# A minibinder along the strand edge of a reductase domain

Our starting design, an 88-residue minibinder, lays a strand beside one of the target's, with helices on either side. The target is the FAD-binding PCMH-type domain of UDP-N-acetylenolpyruvoylglucosamine reductase from Anaplasma marginale. Every structure and binding outcome here is computed, not measured.

Target: VGGVAEVVFKPSSVEDLAAFVRDTNLPISVVGVASNLIVRDGIVKGVVVKLGREFSYINCNGNIITAGCATLLSNLAVAAQESGISGLEFFVGIPGTVGGAIEMNAGAYGGDVASVLRSVRAVNEHGEICTLSNDDMRYSYREHGLVGKWIFVDATFVGACG

Starting binder: SASMDEIIDAIIAILAKTSTKKVYVIFYDDPDPARGREYRREFRRRLRRRLDAEIEAGRIPRDVEVEFVDAADLSAWLRRNGRRRRRR

Predicted structure:
């Protein structure tokens, strides 16, 4: 039988994502709000996980800001400014989502994710929901050093007041 | 690469083991159109059989939905279901 198909899964929560990851042996590709689906030449890789609106949120508490990985970096920067949180302005110049920034230790204007990240919530390849510290990410220039496959779901950043 | 049955297994797992009620299936073009049509027909037949069995057994709720999307329509589908529907 010829032909190819992919399934697109839009989890409603990190718990649903984790439950699916525990059950599947198929390769998983993750796409964000920007929809980075890749058209492949006839070969199905498995499951595409699309992190949608349920993963596009921003919560501020003092100088701490938590954002879902589907959140646009420009929206994060604006929300931080409106909340009086400094140190996150460099995100305004970076296209894409929080998830993409976490993947690449994104930076601009002398700042980067490593300089402001407190922690990341993520699902590991065994379907466990983990909180990874800044140190756990093992950041270097434009990359992280995590071993294994990870799906990032939200991130917590620390700025300064004023 | 994933076989037809492996993809169907994933659909069943998503619908049975998560709170998700809807999944999407993207069909990519086959260089041989007749083979592509046969693949889609067989895929739908196997999926319906598996889904009906799981619903009968009570493992999947009756109100689930599978939406099929042709890869040729993918750009338009993404605009209706992606960030281009946002206020930006």
């Amino acid at each position: 039988v010829g032909g190819v198909a992919e399934v697109v899964f839009k989890p409603s929560s990190v718990e649903d994502l984790a439950a699916f990851v525990r059950d599947t042996n198929l390769p998983i590709s993750v796409v964000g709000v920007a929809s980075n689906l890749i058209v492949r030449d006839g070969i199905v890789k498995g499951v595409v996980v699309k992190l949608g609106r349920e993963f596009s949120y921003i919560n501020c508490n003092g100088n701490i800001i938590t954002a879902g990985c589907a959140t646009l970096l420009s929206n994060l920067a604006v929300a931080a400014q409106e909340s009086g949180i400094s140190g996150l302005e460099f995100f305004v110049g970076i296209p894409g989502t929080v998830g993409g920034a976490i993947e690449m230790n994104a930076g601009a204007y002398g700042g980067d994710v490593a300089s402001v990240l407190r922690s990341v919530r993520a699902v590991n390849e065994h379907g466990e929901i983990c909180t990874l510290s800044n140190d756990d990410m093992r950041y270097s220039y434009r990359e992280h050093g995590l071993v294994g496959k990870w799906i990032f779901v939200d991130a917590t950043f620390v700025g300064a007041c004023g | 690469s994933a076989s037809m049955d492996e993809i169907i297994d994933a659909i069943i797992a998503i619908l049975a083991k998560t709170s998700t009620k809807k999944v999407y299936v993207i069909f990519y073009d086959d260089p041989d159109p007749a083979r592509g049509r046969e693949y889609r027909r067989e895929f739908r037949r196997r999926l319906r059989r598996r889904l009906d069995a799981e619903i009968e057994a009570g493992r999947i709720p009756r109100d689930v939905e599978v939406e099929f999307v042709d890869a040729a329509d993918l750009s338009a589908w993404l605009r209706r279901n992606g960030r281009r529907r946002r206020r930006r």

The binder's Y24, I26 and Y28 form backbone hydrogen bonds with the target's V8, E6 and V4. Its first helix covers the target's V7, F9 and F20, its second meets the opening residues, and its third reaches L37. Each step makes replacements in the parent, the best binder so far.

## The paired strand and flanking helices

We begin with I14→Q/Y24→M/Y39→P. The old residues touch, respectively, the target's F9 and F20, V8 and K10, and V1 through A5. Relative to the parent, this is predicted to bind far worse. No reliable pose emerges; proline may disrupt the second helix, and glutamine suits a greasy patch poorly.

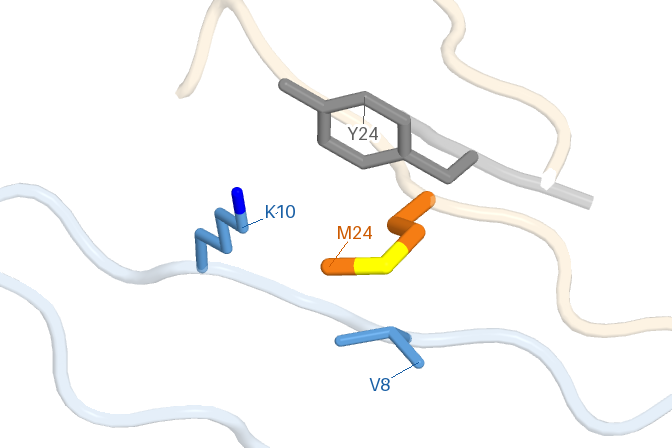
Y24→M beside the target's V8 and K10, with the old side chain gray, the new orange and the target blue. Throughout, dashed lines are the polar contacts of just the one model drawn; the text follows the consensus of the predictions, so the two can differ.

Next comes S1→Y/I11→Y/Y39→Q. S1 grazes the target's V44, I11 rests on its V7, and Y39 covers its opening stretch. The binder is predicted to be greatly impaired, with no dependable placement. Crowding at 11 or losing the ring at 39 could be responsible.

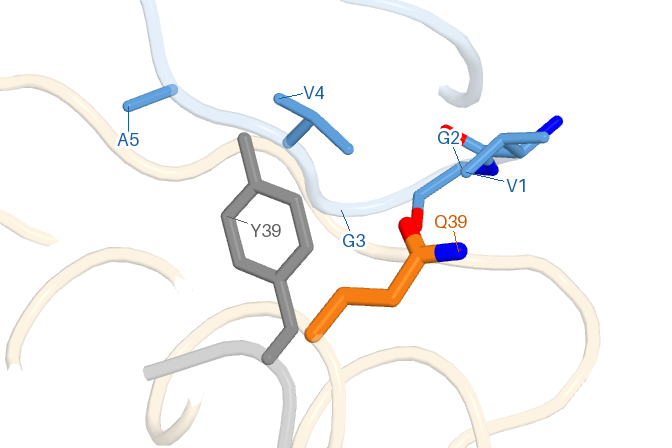
Y39→Q with the target's V1 through A5.

In A10→L/I26→V/Y39→H, A10 faces the target's F20, I26 lies against its V8, and Y39 again spans V1 through A5. The expected hold is far looser. The pose is uncertain, but a third setback involving Y39 suggests that tyrosine matters.

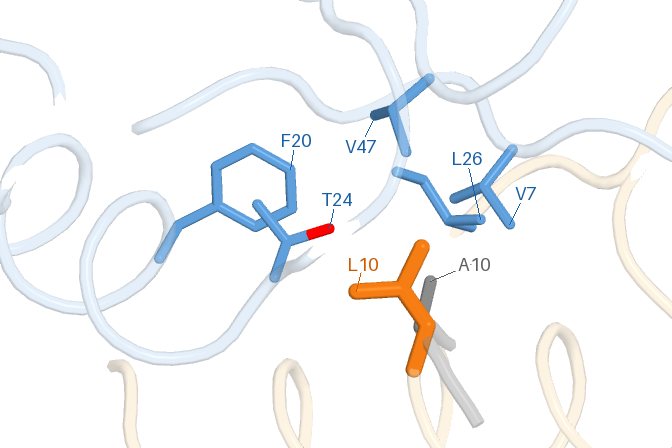
A10→L near the target's V7, F20 and L26.

Now take A2→Y/A10→L/T18→R, where the originals meet the target's L26 and V44 (faintly), F20, and D16. This is expected to bind far worse, again without a trustworthy pose. Leucine at 10 recurs, so that site may have little room.

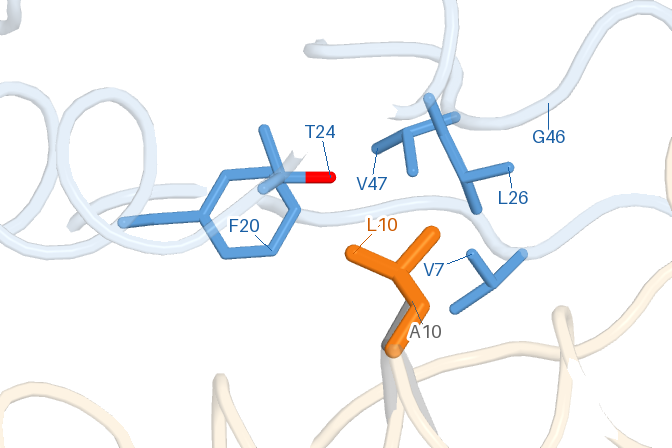
A10→L, laid onto the parent's pose, near the target's F20, L26 and V47.

With A2→L/Y28→K/D30→N, we revisit A2 and change two hydrogen bonders: Y28 bonds to the target's E6 while touching V4 and V39, and D30 to its G3 backbone. Predicted binding is impaired. Lysine forms a salt bridge with the target's E6 and leucine reaches L26 and G46, but the G3 bond and several first-helix contacts vanish, perhaps outweighing those gains.

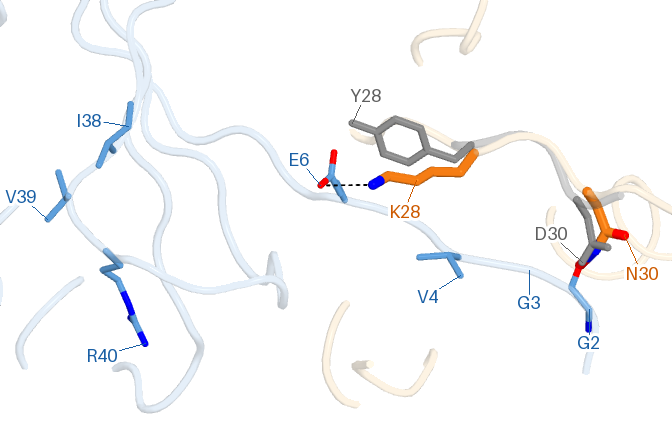
Y28→K/D30→N around the target's G3, V4 and E6.

Consider I14→V/F27→V/Y28→M, whose originals contact the target's F9 and F20, A5, and V4, E6 and V39. The modelled grip is far weaker. V14 keeps its partners, V27 only skims the target, and M28 retains backbone pairing but loses the target's E6. Strand pairing alone seems insufficient.

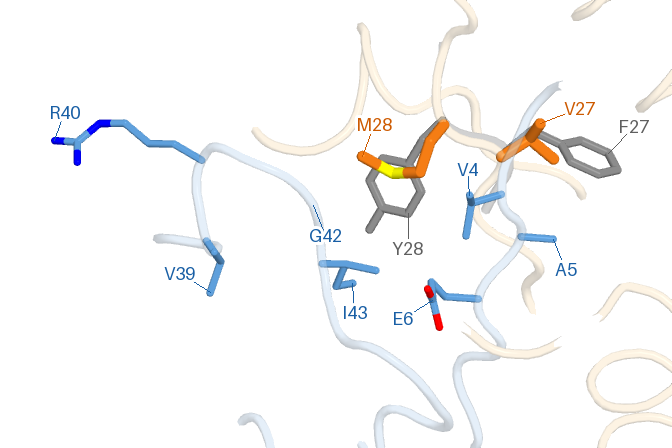
Y28→M/F27→V beside the target's V4, A5 and E6.

## The loop and the helical faces

Our next step is T20→V/R35→A/G36→S. T20 touches the target's F9, R35 its G2, and G36 nothing consistently. This is predicted to bind better, and becomes the parent. Valine adds the target's P11, a plausible reward for nonpolar character, while A35 and S36 merely brush G2. The binder's Y39 also gains a hydrogen bond as D30 loses one, so credit stays shared.

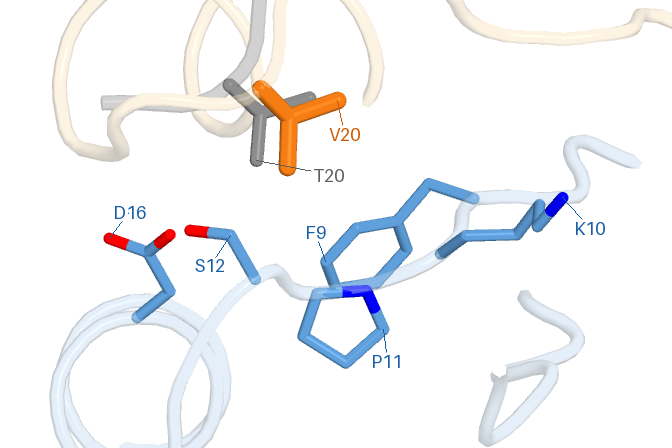
T20→V near the target's F9 and P11.

Then comes I7→L/L78→E/N81→V. Here I7 contacts the target's A5, V7 and G46, L78 its N36, and N81 has no lasting partner. Predicted binding improves, and we carry all three forward. L7 keeps the same neighbours, E78 hydrogen-bonds to the target's L37 backbone, and V81 meets its K50. Better anchoring of the third helix may outweigh losing Y39's new bond.

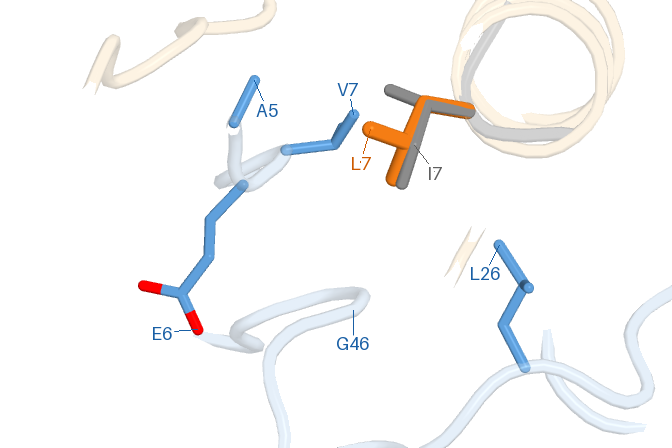
I7→L among the target's A5, V7 and G46.

We try I11→Y/W77→L/V81→W, at residues touching the target's V7, V8 and L37, and K50. The computed hold is far weaker, with no credible pose. Tyrosine at 11 has now accompanied two large drops, consistent with crowding, though the other replacements may contribute.

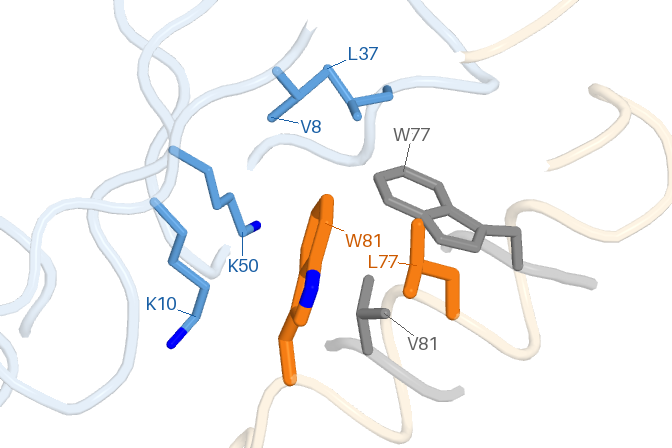
V81→W/W77→L near the target's V8, L37 and K50.

For A13→I/Y24→W/R85→D, A13 grazes the target's D23, Y24 lies on its V8, and R85 makes a backbone hydrogen bond with its R53. This is expected to bind better, giving us a new parent. I13 reaches the target's F20 and D23, and W24 spreads across V8, F9 and K10, while D85 hardly meets R53. Broader nonpolar coverage is the likely benefit.

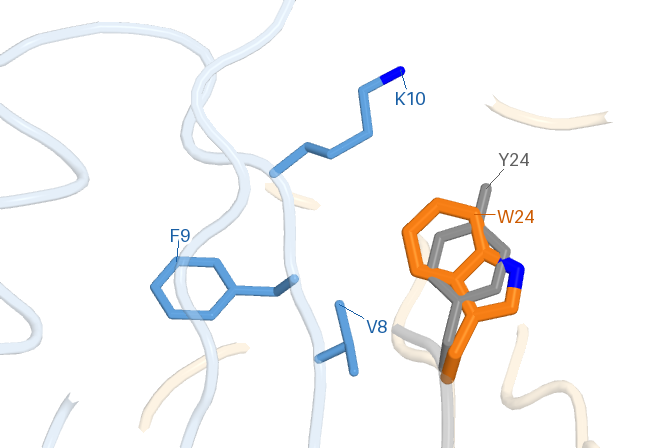
Y24→W over the target's V8, F9 and K10.

## The strand's side chains and the rim

Now I14→M/W24→G/Y28→E alters residues covering the target's F9 and F20, V8 through K10, and V4 through E6 plus K45. Binding is predicted to suffer. M14 gains the target's V7 and V47, but G24 keeps only backbone pairing and E28 sits near the target's negative E6. Lost coverage and repulsion plausibly dominate.

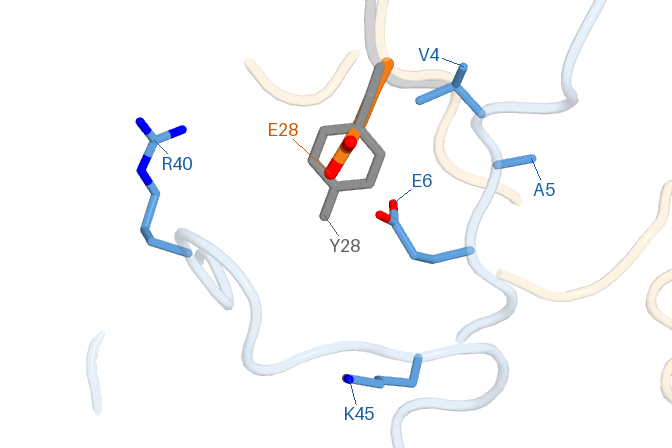
Y28→E near the target's V4, E6 and K45.

In I13→L/E78→V/R88→Y, I13 touches the target's F20 and D23, E78 its N36 and L37, and R88 nothing persistently. The modelled hold is about as firm, so the parent stays. Y88 finds the target's S56 through I58, but V78 gives up the L37 bond and the binder's K17 loses its salt bridge. Gains and losses may cancel.

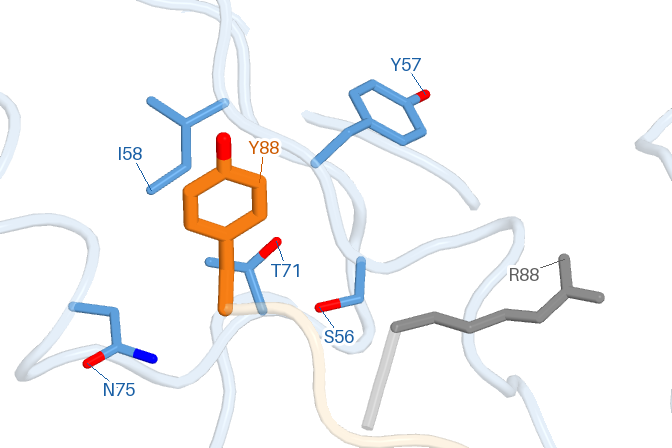
R88→Y beside the target's S56, Y57 and I58, with the old binder laid onto the new pose.

Next is F27→V/D30→S/R84→W. F27 meets the target's A5, D30 its G2, and R84 has no regular contact. This is predicted to bind about the same. All three new residues touch lightly at most. Since F27→V is tolerated here, the earlier drop more likely came from its companions at 14 or 28.

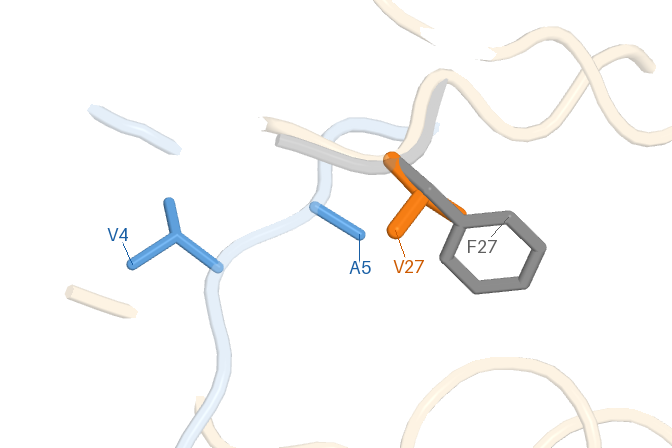
F27→V beside the target's V4 and A5.

With V23→A/A35→R/L74→I, the originals skim the target's V7 through F9, touch G2, and cover L37 and I38. Predicted binding is essentially unchanged. A23 grazes the target's V8, R35 loses contact, and I74 keeps both partners, suggesting these sites tolerate some variation.

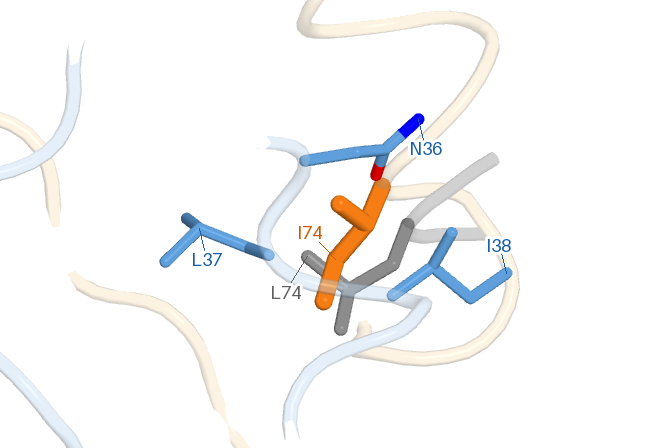
L74→I near the target's L37 and I38.

Take I13→F/V25→I/D30→A, at residues meeting the target's F20 and D23, A5 and E6 (lightly), and G2. The expected hold is about as firm. F13 adds the target's A19, perhaps offsetting the loss of the binder's K17 salt bridge; I25 and A30 make only glancing contact.

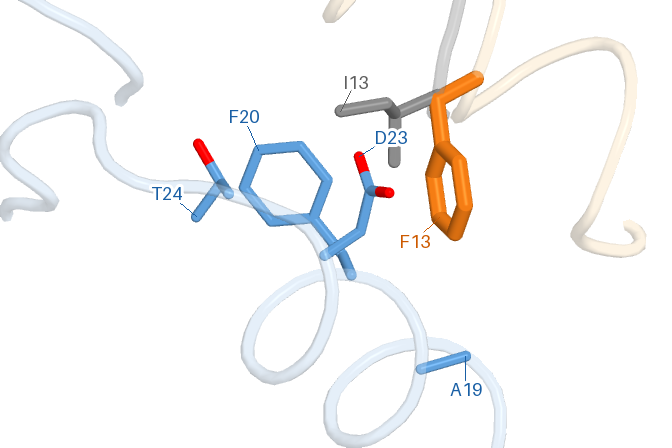
I13→F near the target's A19, F20 and D23.

In V23→W/W24→V/W77→F, V23 brushes the target's V7 through F9, W24 covers V8 through K10, and W77 touches V8 and L37. This is predicted to bind far worse, and no convincing pose appears. Removing both tryptophans may uncover the target's V8, or the new bulk at 23 may clash.

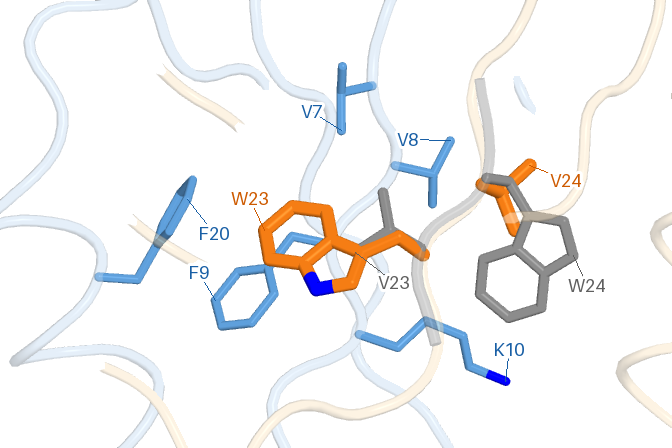
W24→V/V23→W along the target's V7 through K10.

## The whole interface

The best design combines T20→V/R35→A/G36→S, I7→L/L78→E/N81→V and A13→I/Y24→W/R85→D. It is predicted to bind far better than the start, with a confidently modelled interface.

Final binder: SASMDELIDAIIIILAKTSVKKVWVIFYDDPDPAASREYRREFRRRLRRRLDAEIEAGRIPRDVEVEFVDAADLSAWERRVGRRDRRR

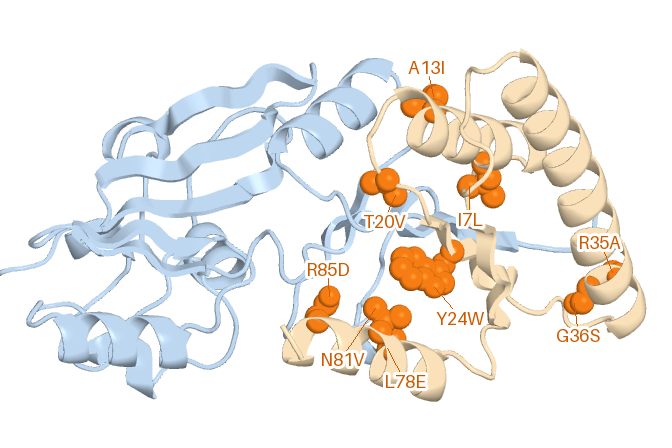
The final complex, target pale blue and binder pale orange, with side chains that differ from the start as orange spheres.

Because replacements always come in groups, our lessons about single positions are inferences. The predictions favor a binder strand paired with the target's V4, E6 and V8, carrying a broad aromatic at 24 and a tyrosine at 28 that hydrogen-bonds to the target's E6. They favor keeping the binder's Y39 over the target's opening residues and W77 against its V8 and L37.

For the target's V7, F9, P11 and F20, they favor nonpolar binder residues: small at 10, aliphatic at 7, 11, 14 and 20, and larger than alanine at 13. The binder's S19 supplies hydrogen bonds to the target's S12 and D16, while positions 27, 30 and 35 appear forgiving. The predictions argue against extra bulk at the binder's 10 or 11, an acid at 28, and giving up the rings at 24, 28, 39 or 77.